User: The target is a YlbF family regulator from Phycisphaerae: MPVDTQQILSEAEKLGQLVATHPAVARFKDAQKAVAGDPEAGRLLQEFDRTLDALGRQEQAGMPVTDAQRMQLESLQTRISSHLKIKALNLAQVEFVDILRKVTQTIQAQVQGTGGGAAQPAPAPASKILM

The starting nanobody, numbered sequentially: EVQLVESGGGLVQPGGSLRLSCAASGFLFEFYYMSWVRQAPGKGLEWIGRIDFLGLTDYNPSLKSLVTISRDNSKNTLYLQMNSLRAEDTATYYCARDKNNYFPGLDPLDGLDYWGQGTTVTVSS

A model of the two together, with the target as the first chain:
Amino acid sequence: MPVDTQQILSEAEKLGQLVATHPAVARFKDAQKAVAGDPEAGRLLQEFDRTLDALGRQEQAGMPVTDAQRMQLESLQTRISSHLKIKALNLAQVEFVDILRKVTQTIQAQVQGTGGGAAQPAPAPASKILM
Amino acid sequence: EVQLVESGGGLVQPGGSLRLSCAASGFLFEFYYMSWVRQAPGKGLEWIGRIDFLGLTDYNPSLKSLVTISRDNSKNTLYLQMNSLRAEDTATYYCARDKNNYFPGLDPLDGLDYWGQGTTVTVSS
Repeated sequence: MPVDTQQILSEAEKLGQLVATHPAVARFKDAQKAVAGDPEAGRLLQEFDRTLDALGRQEQAGMPVTDAQRMQLESLQTRISSHLKIKALNLAQVEFVDILRKVTQTIQAQVQGTGGGAAQPAPAPASKILM
Repeated sequence: EVQLVESGGGLVQPGGSLRLSCAASGFLFEFYYMSWVRQAPGKGLEWIGRIDFLGLTDYNPSLKSLVTISRDNSKNTLYLQMNSLRAEDTATYYCARDKNNYFPGLDPLDGLDYWGQGTTVTVSS
């Protein structure tokens, strides 16, 4: 029996509900709330991102990043790495991403197993290799 | 300019081991997440894993027991150790920089903004 797209989406919704009950998802959501509720965590992450982006542009422009600037980034990195809520979010996000990948791979395996034939190669990563 | 250059590919026998290297330049390598991705002939891209700036790794579950990613920030070099290689591990292997600079992205391929040209590994008797 051929299935329509709406049936597929209905099953996807049920799958999403199951994924949402996984303990890793709860840990990820709790860690997100903890970081969002900590203004110092937000400032550290923003400052690190902003500084890394600025120094990256400096180096691209042919101006070497100085030892002092590199130490500034290392200091921010150390403060972020020792922040308990940020650390918990990083670890929880790794677990969460792992589950989503397993789900995606399981779906892909079923589609490829049913098709079997001349699967076209994915485009070479030229759009992401162009540089 | 950002450059990523993979090396260490070649012909290897089934059951063998191989270590790939990726030389990075033109960016602050030690502060970025880096990934390995492969593409077997006639197949799509398969994300292998990533490593953060602290050395914490995250792997494709189907490959986790076969690979180890490491980095040497003093040499701006990313590594992929592969063991117990099989014919299906024949592929072009790419290193890539992740635009996410602390937290892993939800789609590991979507965050990869610069890629090397790849190194080819052939597993054959």

Model: All structures and binding effects here are computed, not measured.

User: The first trial makes N100D, Y102F and D107N in the binder's CDR3. Only Y102 has steady contacts, with target L45 and N90. What happens?

Model: The calculation is indifferent, so the start remains the running best. F102 adds target F48 and I80, but binder F103 loses target I86, perhaps cancelling the gain.

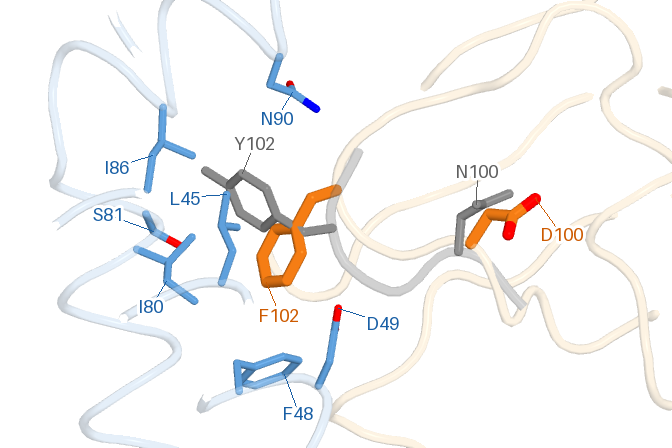
Y102F and N100D near target L45, F48 and I80, with old side chains gray, new ones orange and target residues blue. These views use one predicted model apiece and draw its polar contacts as dashes; the text counts only contacts that most of the models share.

User: Next come L28I, L54F, L56D and F103L. Binder L28 touches target L52 and V65, L54 meets S81, L56 grazes N90, and F103 lies against L45, I86, L89, N90 and Q93.

Model: This set is disfavored. The binder shifts, and although F54 reaches more target surface, I28 barely makes contact and L103 keeps only target L45. Leucine probably cannot fill the ring's space.

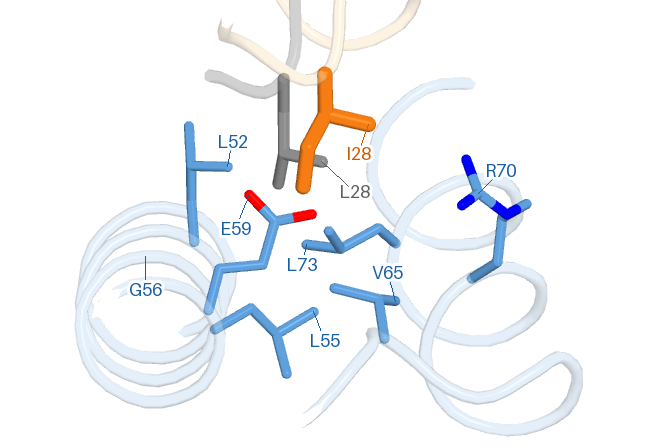
L28I beside target L52, V65 and R70.

User: What about R50F, P104N and L109E? Only P104 is engaged, resting on target Q93 and V94 with a backbone hydrogen bond to Q93.

Model: The calculation disfavors them. N104 holds neither contact, and the shifted binder loses the salt bridge from its D58 to target R101. Proline's rigidity may help position the loop.

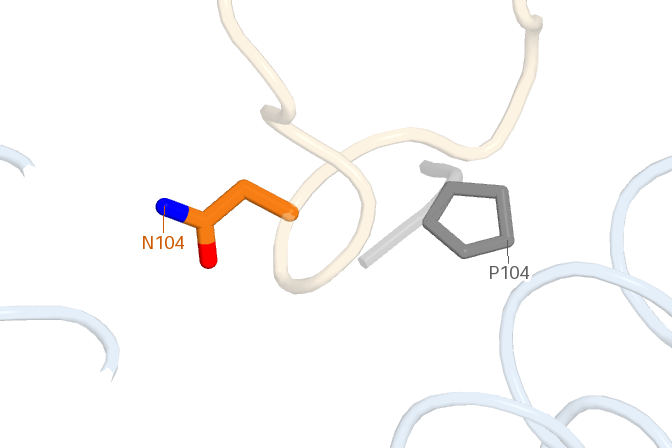
P104N, with the old binder overlaid on the new pose.

User: And D58Y, N101Q, P108K and Y114H? Besides that bridge, D58 touches target V94. Binder N101 is free, P108 grazes target R101, and Y114 meets target M131.

Model: They are strongly disfavored, and no reliable placement emerges. Removing an acid and adding lysine near target R101 could spoil the charge pairing, though no contacts confirm this.

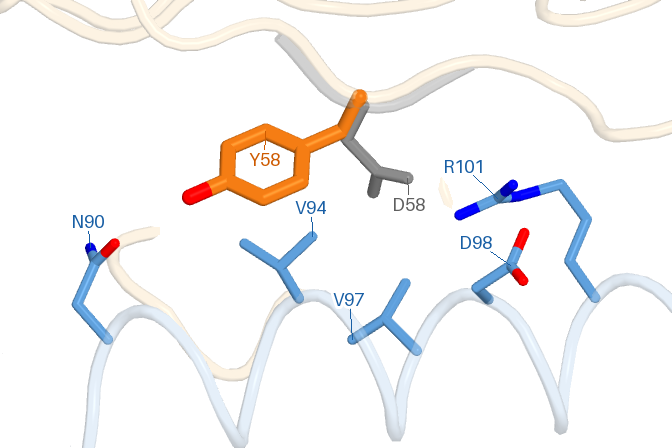
D58Y overlaid on the earlier pose, near target V94 and R101.

User: Now F31L, R50W and G105D. Binder F31 nestles among target F48, L52, L73, E74 and Q77, while R50 is free and G105 brushes target V97.

Model: The calculation strongly disfavors these and cannot place the binder with confidence. Losing an aromatic ring from that largely hydrophobic patch is one possible cause.

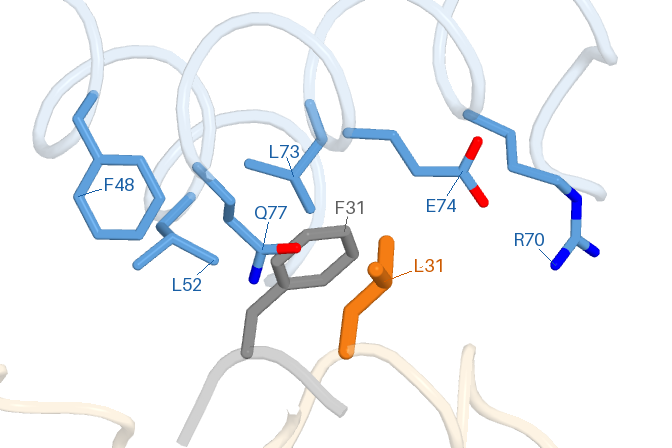
F31L among target F48, L52 and L73.

User: How do L28F, F53S and Y102F fare? The old residues touch target L52 and V65, Q77, and L45 and N90, respectively.

Model: They are disfavored. F28 spreads over target L55, E59, V65 and R70, and S53 hydrogen-bonds to target Q77. However, hydrogen bonds to target N90 and Q105 disappear, which may outweigh those gains.

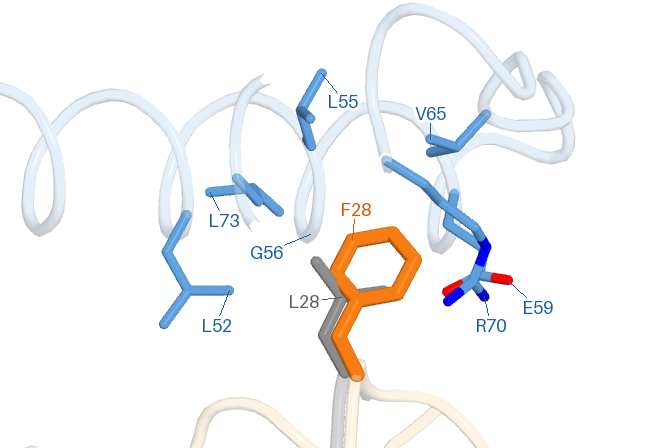
L28F near target L55, E59, V65 and R70.

User: Suppose L56D, N101Q and Y102F come together. L56 grazes target N90 and L91, N101 has no steady partner, and Y102 contacts target L45 and N90.

Model: The calculation favors this combination, which becomes the running best. D56 is unengaged, Q101 brushes target F48 and L52, and F102 meets target F48 and D49. In a shifted pose, binder R50 hydrogen-bonds to target N90 and Q93, while the bridge to target R101 breaks. Each change also appears in a rejected set, so context probably matters.

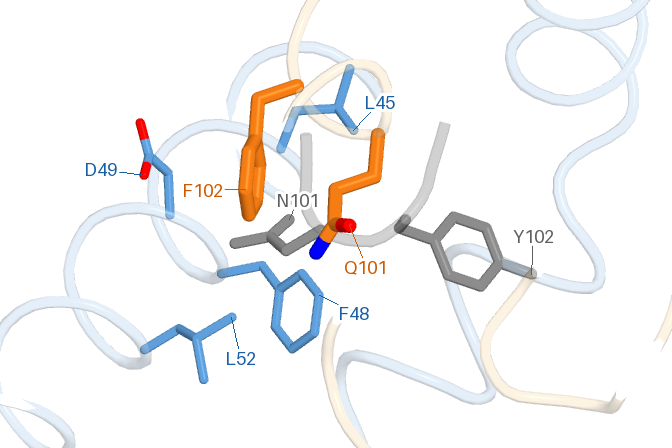
Y102F and N101Q near target F48, D49 and L52, with the old binder overlaid on the new pose.

User: From there, what of F53A, G105S, D107N and G111E? F53 leans on target F48 and Q77, G105's backbone bonds to target Q93, D107 grazes that glutamine, and G111 is free.

Model: They are favored and carried forward. The new residues make little contact, but the binder moves, trading its R50 hydrogen bonds for the restored D58 salt bridge. A smaller residue 53 may permit this reseating, even though it brings binder R50 near the similarly charged target R101.

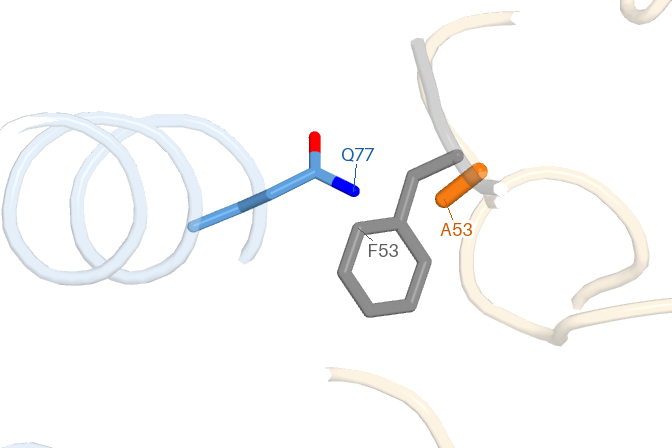
F53A beside target Q77, with the old binder overlaid on the new pose.

User: Next are Y59D, Q101Y, P104S and S105M. Binder Q101 now rests on target F48 and L52, and P104 on target Q93 and V94. Y59 and S105 skim target R101 and V97, respectively.

Model: This trial is heavily disfavored. The pose shifts, Y101 keeps only target F48, S104 loses proline's contacts, and binder F31 leaves target F48. Weakened hydrophobic packing is a plausible reason.

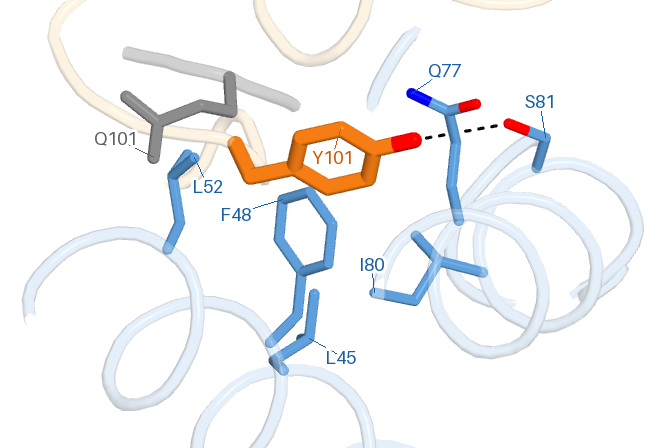
Q101Y near target F48 and L52.

User: What about Y33A, A53V and N100D? Y33 hydrogen-bonds to target N90, A53 barely reaches target Q77, and N100 is unengaged.

Model: Favored by the calculation, this becomes the running best. V53 sits against target Q77 and adds a backbone hydrogen bond, while A33 and D100 have no steady partners. Contacts also form with target S81, V97 and Q105. Valine's compact bulk may suit the site, but its contribution is not isolated.

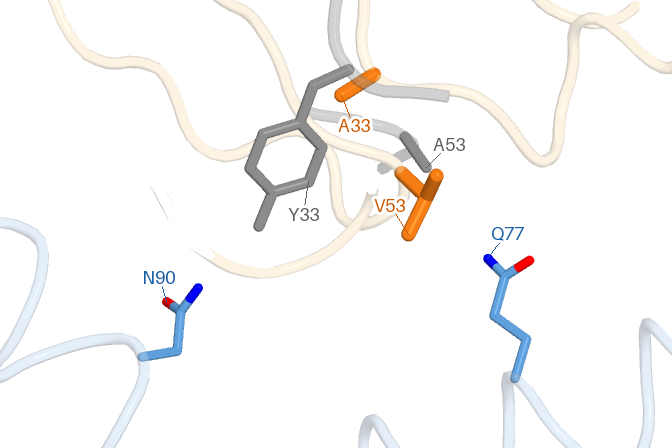
A53V and Y33A with target Q77 and N90.

User: Consider F103L, P104F and S105G. F103 covers target L45, L89, N90 and Q93, P104 covers target Q93, V94 and V97, and S105 has a backbone hydrogen bond to target R101.

Model: The calculation disfavors them by a wide margin. As the binder shifts, L103 retains only target L89, and F104 packs against only target V94, though its backbone bond survives. The original phenylalanine and proline seem to fit this helix better.

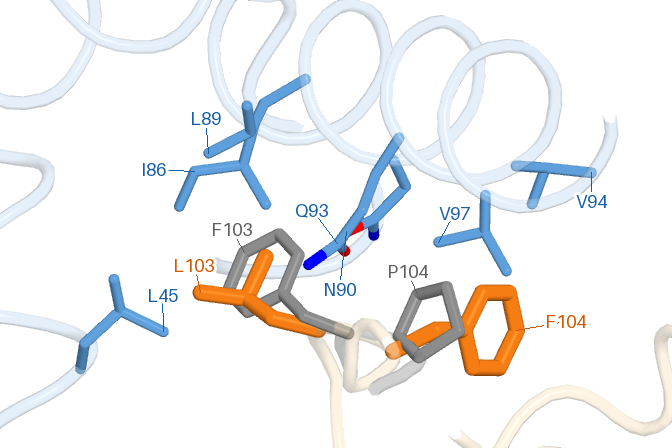
F103L and P104F near target L89, Q93 and V94.

User: And L106I, D113T and Y114N? L106 touches target L100, D113 grazes target K128, and Y114 lies on target A126 and S127.

Model: They are neither favored nor disfavored, so the running best stands. I106 touches target V97 and L100, while T113 and N114 let go of the target's tail, suggesting those loop contacts matter little.

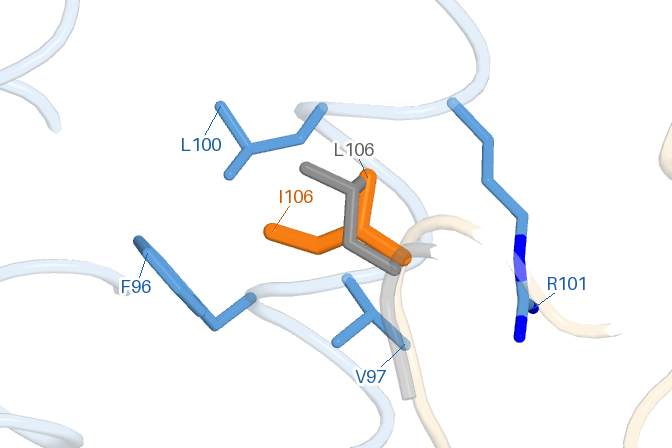
L106I beside target V97 and L100.

User: Then E30H, D58W and F102V? E30 pairs with target R70 but sits near the acidic E74. D58 pairs with target R101, and F102's ring contacts target L45, F48 and I80.

Model: These are strongly disfavored. Both salt bridges vanish, W58 rests on target V94, and V102 keeps just its backbone bond to target N90. Lost charge pairing and lost aromatic packing could both contribute.

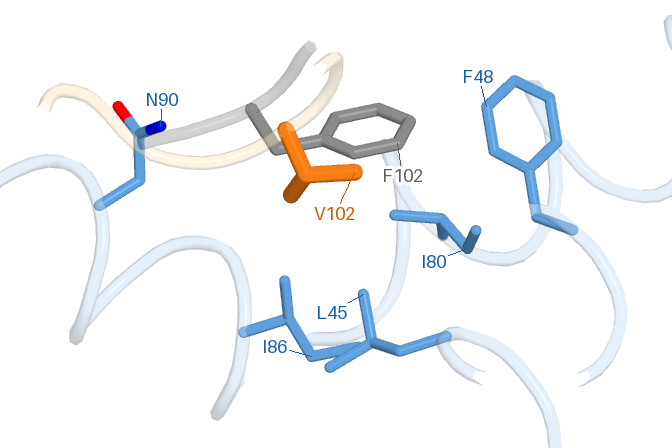
F102V near target L45, F48 and I80.

User: How about F31V, F103Y and Y114W? F31 fills the patch around target F48, L52 and L73, F103 spans target L45, L89, N90 and Q93, and Y114 touches the target's tail.

Model: The calculation comes out heavily against them. V31 keeps only target F48 and L73, Y103 loses target L45, and W114 moves to target M131. Valine is probably too small for its patch.

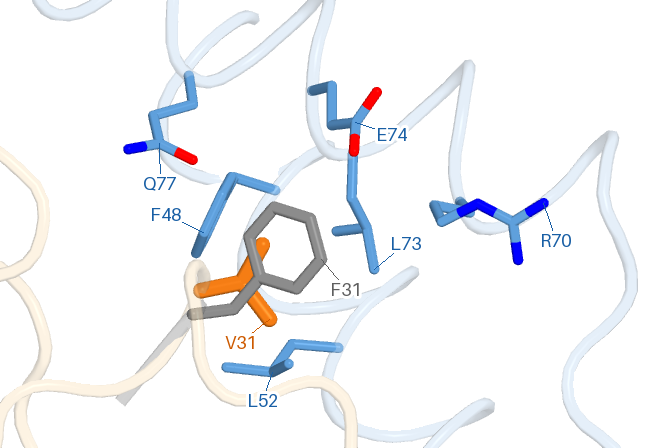
F31V among target F48, L52 and L73.

User: What happens with G26N, F103Y and D110V? G26 skims target E59, F103 has those same contacts, and D110 has no steady ones.

Model: This set is strongly disfavored too. N26 grazes target E59 and Q60, V110 stays free, and Y103 again loses target L45. The added hydroxyl may suit this nonpolar spot poorly, though F103Y is never tested alone.

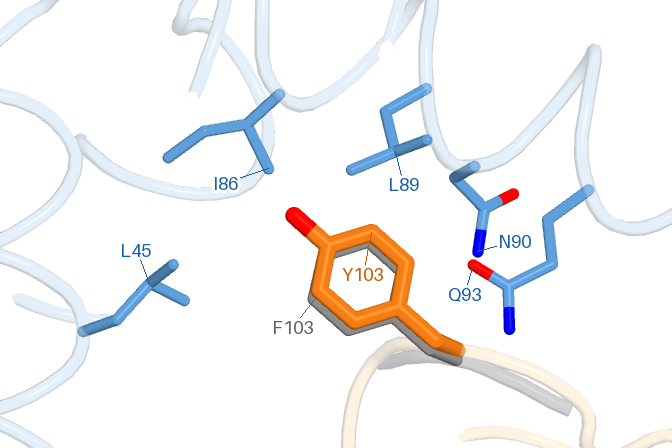
F103Y near target L45, L89 and Q93.

User: Which design is best overall, and what does this target want?

Model: The tenth trial's design, strongly favored over the start, carries Y33A, F53V, L56D, N100D, N101Q, Y102F, G105S, D107N and G111E: EVQLVESGGGLVQPGGSLRLSCAASGFLFEFYAMSWVRQAPGKGLEWIGRIDVLGDTDYNPSLKSLVTISRDNSKNTLYLQMNSLRAEDTATYYCARDKDQFFPSLNPLDELDYWGQGTTVTVSS

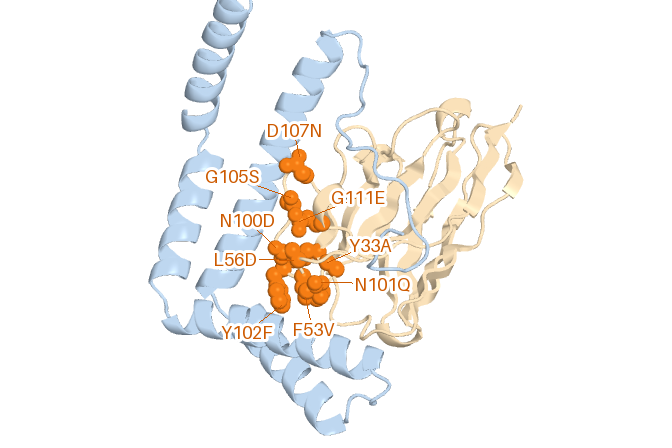
The final complex, with the target pale blue, the binder pale orange and changed side chains as orange spheres.

The predictions favor aromatic packing on the target's helices: binder F31 against target F48, L52 and L73, binder F102 against target L45, F48 and I80, and binder F103 against target L45 and L89. They also favor designs with a compact V53 at target Q77, Q101 at target F48 and L52, and a rigid P104 at target Q93 and V94. The binder's acids E30 and D58 pair with target R70 and R101.

Because the changes come in groups, each preference is an inference. The predictions argue against shrinking binder 31, 102 or 103, adding a hydroxyl at 103, replacing P104, or swapping D58 for an aromatic residue.